Side-chain substitutions in a minibinder against a Desulfosarcina glycosyl transferase

The starting design was a helical minibinder of 77 residues that laid two helices against its target, a glycosyl transferase family 1 domain-containing protein from Desulfosarcina. All structures and binding effects described here were computed, not measured.

Target sequence: MKKYALSTGYASNRISIVPNGIANDWLIEKIDFKKPSGRLLYVGRLSKIKGIHNIIMSLHYLQKCYTEDIVLTIIGSGDQDYIAYLKSLITRYNLMKTVRFQGKLSYQDLKYIYTQHDLLIVSSIYQEPFGLILIEAMSRGLPVIASDIGGPSEIVEDQITGLLYSPDDPKDLAKKIEYILTDHTLYNTIRKNALSKVKQHYLIDKVAIKIEQTLHGLIKNNKHESETIS

Starting binder sequence: SSFPEQLAALILLIFSFRRQLKRRRREAEEGGDEAAAAAISAILARVERLMGQAEELFRSLSPDQQREVRRLLREAQ

Predicted complex (target, then binder):
Amino acid sequence: MKKYALSTGYASNRISIVPNGIANDWLIEKIDFKKPSGRLLYVGRLSKIKGIHNIIMSLHYLQKCYTEDIVLTIIGSGDQDYIAYLKSLITRYNLMKTVRFQGKLSYQDLKYIYTQHDLLIVSSIYQEPFGLILIEAMSRGLPVIASDIGGPSEIVEDQITGLLYSPDDPKDLAKKIEYILTDHTLYNTIRKNALSKVKQHYLIDKVAIKIEQTLHGLIKNNKHESETIS
Amino acid sequence: SSFPEQLAALILLIFSFRRQLKRRRREAEEGGDEAAAAAISAILARVERLMGQAEELFRSLSPDQQREVRRLLREAQ
Repeated sequence: MKKYALSTGYASNRISIVPNGIANDWLIEKIDFKKPSGRLLYVGRLSKIKGIHNIIMSLHYLQKCYTEDIVLTIIGSGDQDYIAYLKSLITRYNLMKTVRFQGKLSYQDLKYIYTQHDLLIVSSIYQEPFGLILIEAMSRGLPVIASDIGGPSEIVEDQITGLLYSPDDPKDLAKKIEYILTDHTLYNTIRKNALSKVKQHYLIDKVAIKIEQTLHGLIKNNKHESETIS
Repeated sequence: SSFPEQLAALILLIFSFRRQLKRRRREAEEGGDEAAAAAISAILARVERLMGQAEELFRSLSPDQQREVRRLLREAQ
């Protein structure tokens, strides 16, 4: 990741200043109170820059201080050398019954998977444009812990619509996982606030309407300026 | 920000949004979700009309302003 992308929140090879949007039918109808049971989720490419190894390391710390059962489901595909490394960490930490690799899923299967879990973890080490997975989870009532880097930190408001943890820091990640899983009021408040934020800002039709309003404003201002001057 | 800057930013937003919608429509089609694909197609039609209006606004600008918009669009890619 280039220095410019980290300092400005842009990924240099994917520079785009475009809000992501989600279809209305992704919105969960109601946030009912939920007692989480430690079902953690990762969705994305399996590569070093996505930092999945930090999630696995965080589970090692959680084994020492958290007494409830934890399961991590990993959805995605990627670099076989990196996957082999992840599996070596899982073996070393005796996490073979805790971590499951599920492969890639379709867009529609993901819609339902989000509701079958308790917490999404976004573990990227470097700045990248990343909002679709976050917005999807938030729309399904799944709270998010994300790295405190650009992209994710532009969508997640810490302790309000999700939690942020120090990038590349598995000990801090473990603390944030324990925190949100044990404070059920915070857990459910975050779910409610995140859904509200998606409804307000990240629906595809609202994005289209805002684009239209902005364009029509520019057209109006151009006509007014032309009539006034000429 | 200047009028050329505002128009360039809006054009970039429309391009990126259209690209995202096309990708999502393909994913819905591959997943057999005909209703989602149709809903996305309706939004795409609206976006195409907005692109046409943005192009018309661009053509109404002075040559200097058009040059500035083109420069900003190229720099963003």

The binder's first helix set Phe3, Leu10, Ile14, Phe17 and Leu21 along the target helix spanning Ile204 to Asn222. Its second helix met the same stretch through Ile43, Leu50 and Leu57. Each candidate was compared with the parent, the best design so far. Residues below belong to the binder unless assigned to the target.

With p.Leu13Ala and p.Leu50Thr, the first candidate was predicted to bind better, and it became the parent. Leu13 had rested against target Val18, Pro19 and Ile211, whereas alanine only grazed the surface. Thr50 kept target Leu215 but gave up target Ile211 and Glu212. The binder also shifted, so the smaller side chains may have let it settle more comfortably.

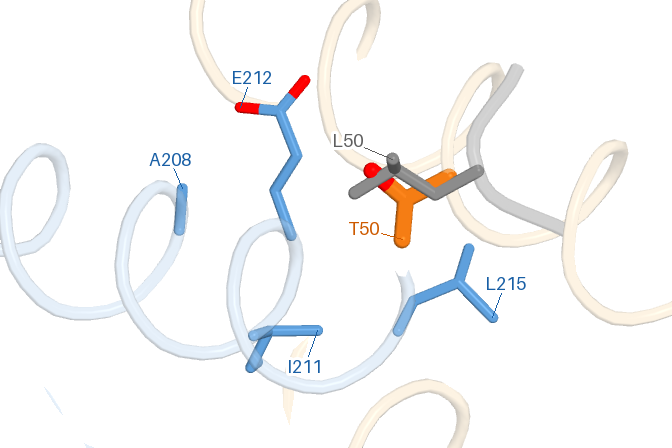
The p.Leu50Thr site near target Ile211, Glu212 and Leu215, with the old side chain gray, the new one orange and target residues blue. Dashes in these pictures mark polar contacts in a single prediction; the text follows the consensus of the predictions, so the two can differ.

Relative to that parent, p.Ala36Glu with p.Ala39Gln made a better predicted binder, and both were kept. Neither alanine, on the second helix, had held a steady contact. Glu36 hydrogen-bonded to target Tyr107 and Gln108, while Gln39 brushed the region around target Asn24. The new bonds plausibly outweighed repulsion between Glu36 and target Asp25.

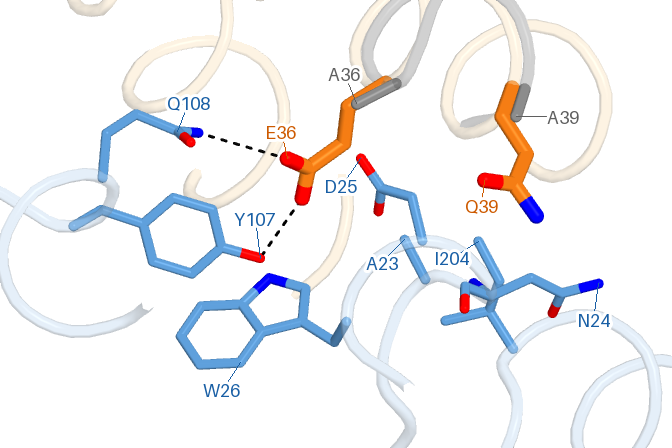
Substitutions p.Ala36Glu and p.Ala39Gln near target Asn24, Asp25, Tyr107 and Gln108.

The pair p.Ala9Val and p.Leu12Ala could be called neutral for predicted binding, and the parent stood. On the first helix, Val9 reached target Ile15, while position 12 lost a faint contact. Thr50 left target Leu215, perhaps offsetting the gain.

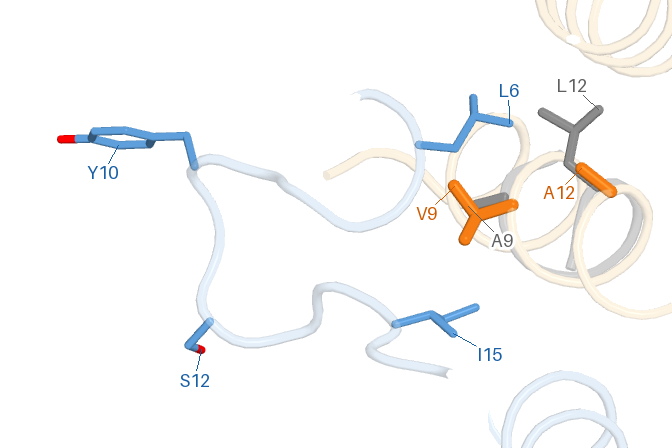
Substitutions p.Ala9Val and p.Leu12Ala near target Leu6 and Ile15.

For p.Glu5Gln with p.Ile43Phe, the prediction was, in a word, worse, and neither was kept. Gln5 only skimmed target Arg14, and Phe43 met the same target residues as isoleucine, Ile204 and Asp205. Elsewhere, Arg24 lost a salt bridge to target Glu136, possibly because the bulky ring altered the fit.

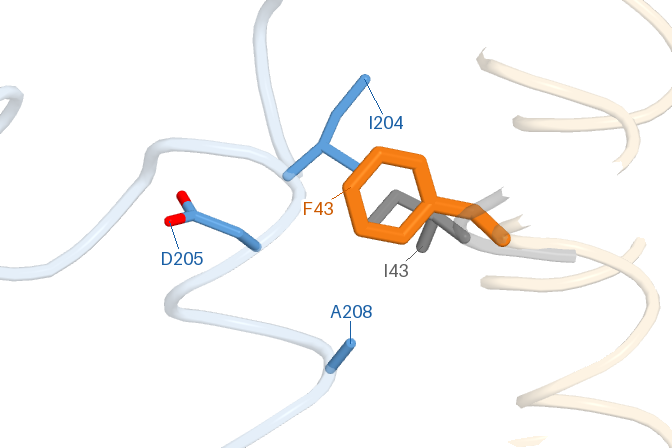
The p.Ile43Phe site beside target Ile204, Asp205 and Ala208.

Modelling of p.Asp33Asn with p.Ile43Val indicated improved binding, making this candidate the parent. Asn33, in the loop before the second helix, removed a negative charge near target Asp25. Val43 retained isoleucine's partners, and Gln39 gained hydrogen bonds to target Asn24 and Asp205. Less repulsion, less bulk or both could have contributed.

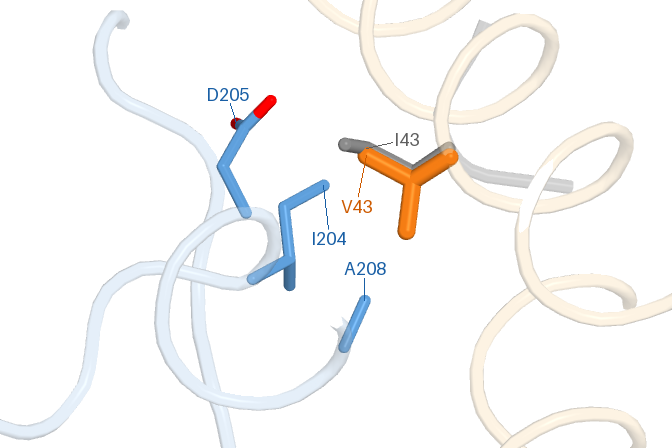
The p.Ile43Val site beside target Ile204, Asp205 and Ala208.

The next change, p.Glu5Ile with p.Gln39Asn, loosened the predicted hold and was discarded. The parent's Glu5 lay against target Tyr10, a contact isoleucine lost. Asn39, one methylene shorter than glutamine, still bonded to the backbone of target Asn24, but apparently could not reach far enough to keep the other hydrogen bonds and packing.

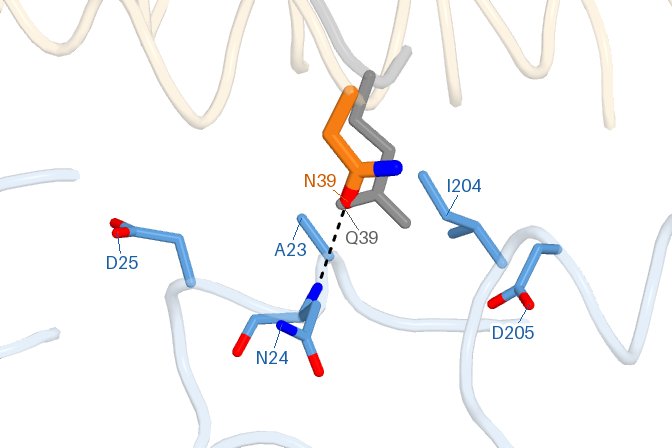
The p.Gln39Asn site beside target Ala23, Asn24 and Asp205.

When p.Gln6Arg and p.Arg24Leu were made, binding was expected to be poorer, so the parent remained. Position 6 touched target Leu218 either way. Leu24 found target Tyr107, but gave up arginine's packing against target Leu132 and its salt bridge to target Glu136. Losing that charge pair was a likely cost, as were hydrogen bonds lost from Glu36 and Gln39.

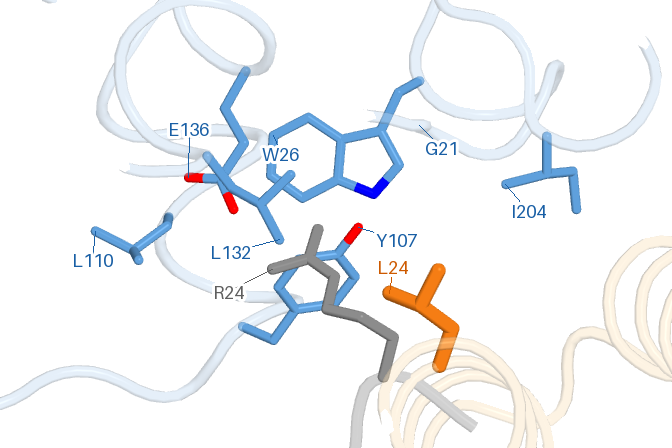
The p.Arg24Leu site among target Tyr107, Leu132 and Glu136.

Compared with the parent, p.Ala9Pro with p.Gln53Glu gave an equivalent predicted binder, which was not adopted. Pro9 made slight contact with target Tyr10. Glu53, on the second helix, preserved glutamine's hydrogen bond to target His216, although it brought a like charge near target Glu212.

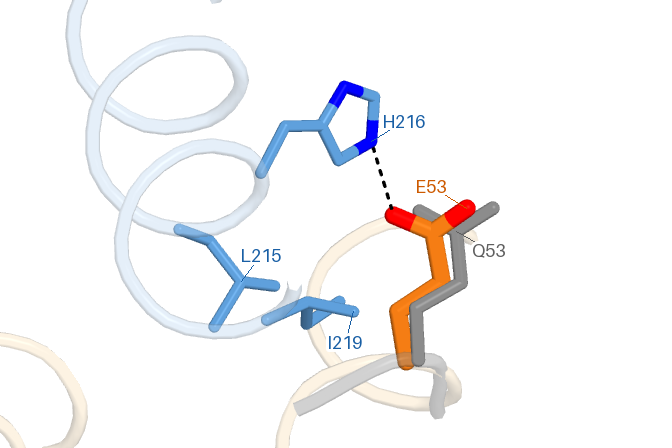
The p.Gln53Glu site beside target Leu215, His216 and Ile219.

The substitutions p.Phe3Tyr and p.Leu61Arg counted as neutral for computed binding and were set aside. Tyr3 kept the ring's packing and added a hydrogen bond to the backbone of target Leu218. In the loop after the second helix, Arg61 formed a new salt bridge to target Glu225. Thr50 and Ala54 both lost target Leu215, which may have cancelled these gains.

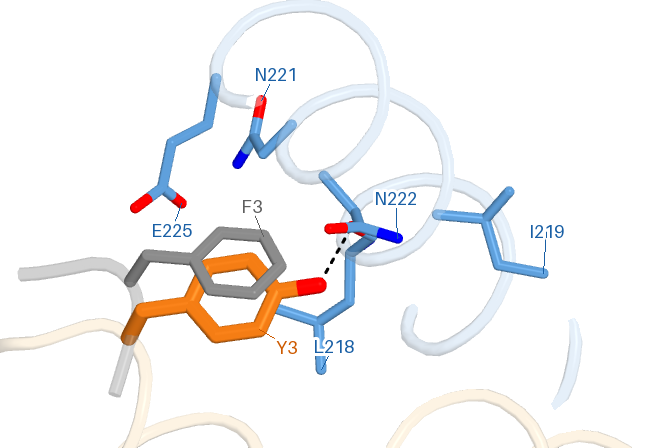
The p.Phe3Tyr site beside target Leu218, Asn221 and Asn222.

Summed up in a word, p.Glu5Lys with p.Leu7Lys was worse in the prediction, and the pair was dropped. Lys5 lost target Tyr10, and Lys7 traded packing against target Leu218 for a hydrogen bond to target Asn222. Phe3 and Leu57 also left that leucine, suggesting that a charged side chain had disrupted a hydrophobic cluster.

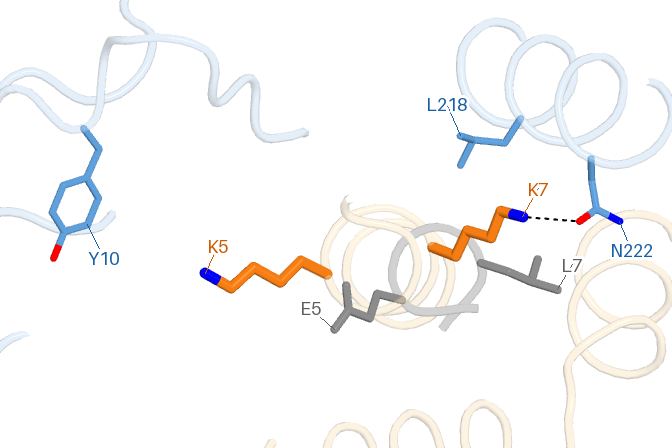
Substitutions p.Glu5Lys and p.Leu7Lys near target Tyr10, Leu218 and Asn222.

For p.Phe17Ile with p.Glu75Leu, the model indicated greatly impaired binding, and the parent stayed. Phe17 had spanned target Pro19, Ile204, Val207, Ala208 and Ile211, whereas isoleucine reached only target Val207 and Ile211. Position 75, on the third helix, had no lasting contact in either form, so loss of the broad aromatic ring was the likelier cause.

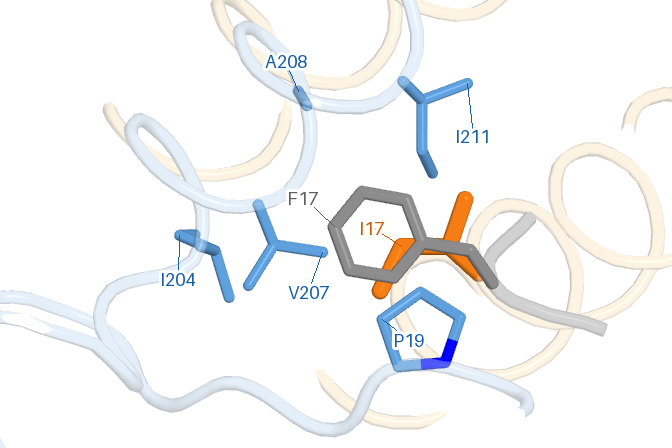
The p.Phe17Ile site among target Pro19, Ile204, Val207 and Ile211.

Introducing p.Leu12Met and p.Ala13Trp left the predicted hold neither tighter nor looser, and the parent was retained. Met12 lost leucine's contact with target Ile15, while Trp13 exchanged target Pro19 for target Lys210 and Ile211. Position 13 thus appeared able to accommodate a large side chain too.

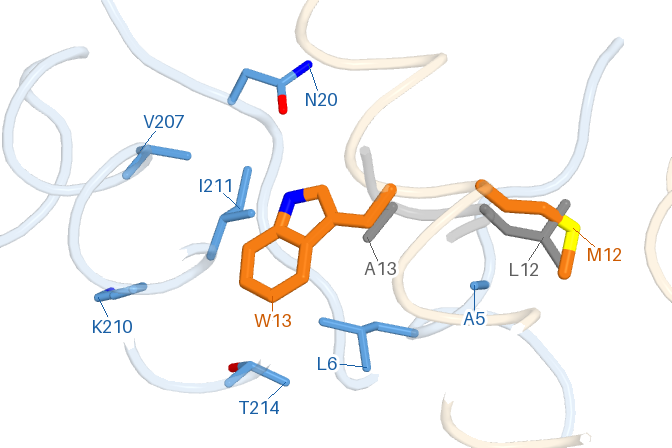
Substitutions p.Ala13Trp and p.Leu12Met near target Leu6, Lys210 and Ile211.

With p.Ser1Arg and p.Gln53Ile, binding was expected to be comparable, and neither was carried forward. Arg1 lost serine's glancing contact with target Arg14. Ile53 replaced the hydrogen bond to target His216 with packing against target Leu215, seemingly an even trade.

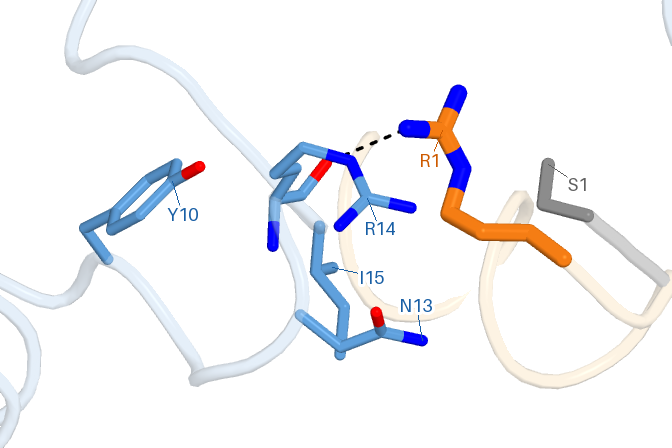
The p.Ser1Arg site near target Tyr10, Asn13 and Arg14.

Relative to the parent, p.Leu61Met with p.Glu75Lys made an equivalent binder in the model and was passed over. Leu61 had scarcely reached target Asn222, and neither new side chain engaged the target, which probably explained the lack of effect.

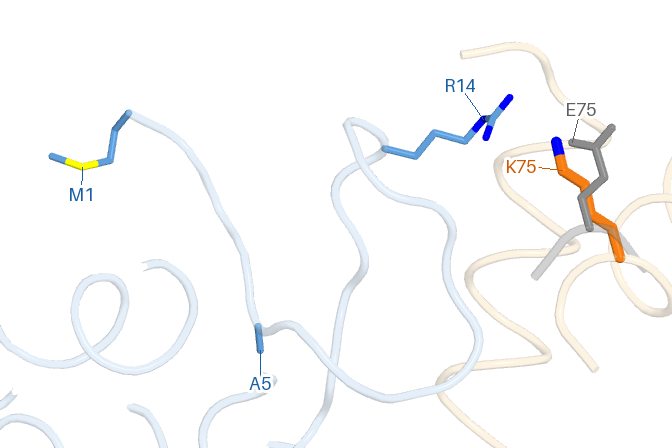
The p.Glu75Lys site, shown with target Met1, Ala5 and Arg14.

The pair p.Asn33Asp and p.Ser60Leu rated as a loss for predicted binding and was rejected. Asp33 restored the negative charge near target Asp25, and Glu36 and Gln39 lost hydrogen bonds. This agreed with the earlier result at position 33, but Leu60 also forfeited serine's hydrogen bond to target Asn222, so the causes could not be separated.

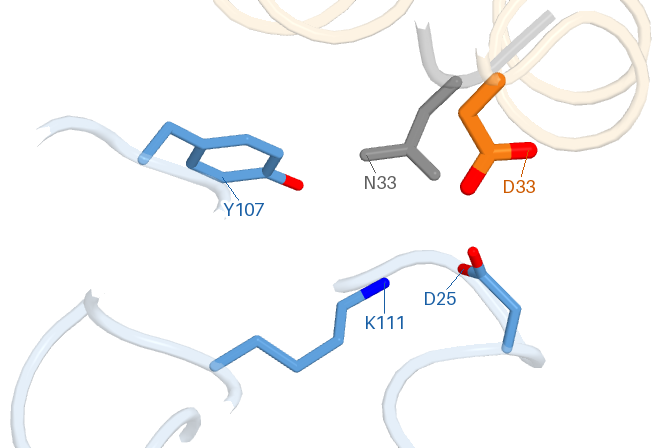
The p.Asn33Asp site near target Asp25, Tyr107 and Lys111.

For p.Glu5Phe with p.Ala9Leu, the computed verdict was simply neutral, leaving the parent in place. Phe5 maintained contact with target Tyr10, and Leu9 joined it where alanine had not reached. The extra hydrophobic contact brought no evident benefit.

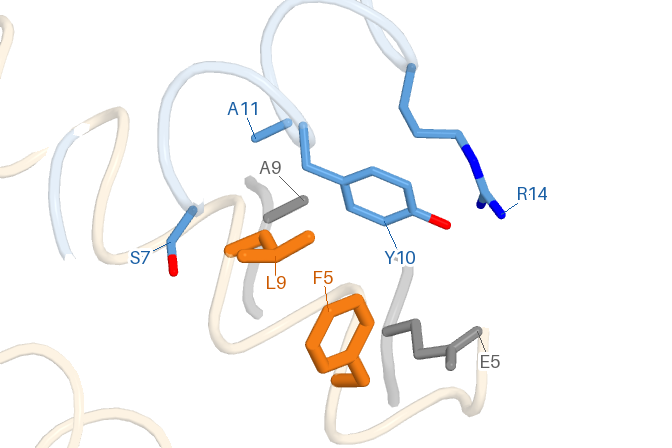
Substitutions p.Ala9Leu and p.Glu5Phe near target Tyr10 and Arg14.

The best design overall was the fifth candidate, carrying p.Leu13Ala, p.Asp33Asn, p.Ala36Glu, p.Ala39Gln, p.Ile43Val and p.Leu50Thr. It was predicted to bind far better than the starting design, and its interface was modelled with confidence.

Final binder sequence: SSFPEQLAALILAIFSFRRQLKRRRREAEEGGNEAEAAQISAVLARVERTMGQAEELFRSLSPDQQREVRRLLREAQ

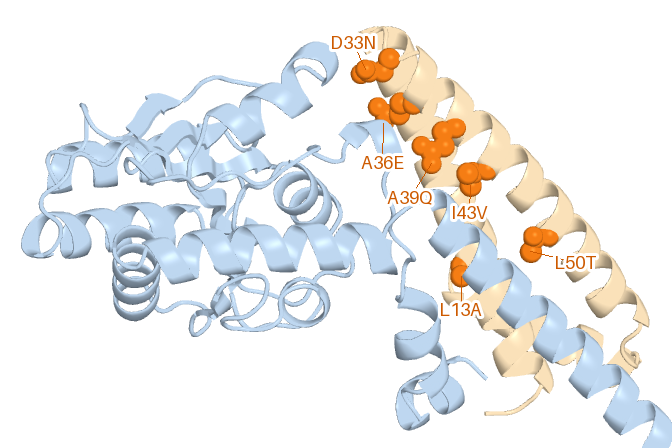
The final complex, with the target pale blue, the binder pale orange and side chains that differ from the start as orange spheres.

Because substitutions came in pairs, preferences at single positions remained inferences. The predictions favored a hydrophobic face along the target helix, with a broad aromatic ring at position 17 and nonpolar residues such as Phe3, Leu7, Leu10 and Leu57 around target Leu218. Beside that face, they favored long polar side chains: Arg24 for target Glu136, Glu36 for target Trp26, Tyr107 and Lys111, and Gln39 for target Asn24 and Asp205. A neutral residue at 33, modest side chains at 43 and 50, serine at 60 and contact between position 5 and target Tyr10 also accompanied the better predictions.

Positions 1, 9, 12, 13, 53 and 61 tolerated variety. The changes to avoid, on these predictions, were shrinking residue 17 or 39, removing the positive charge at 24, and placing lysine at 7, aspartate at 33 or a bulky ring at 43.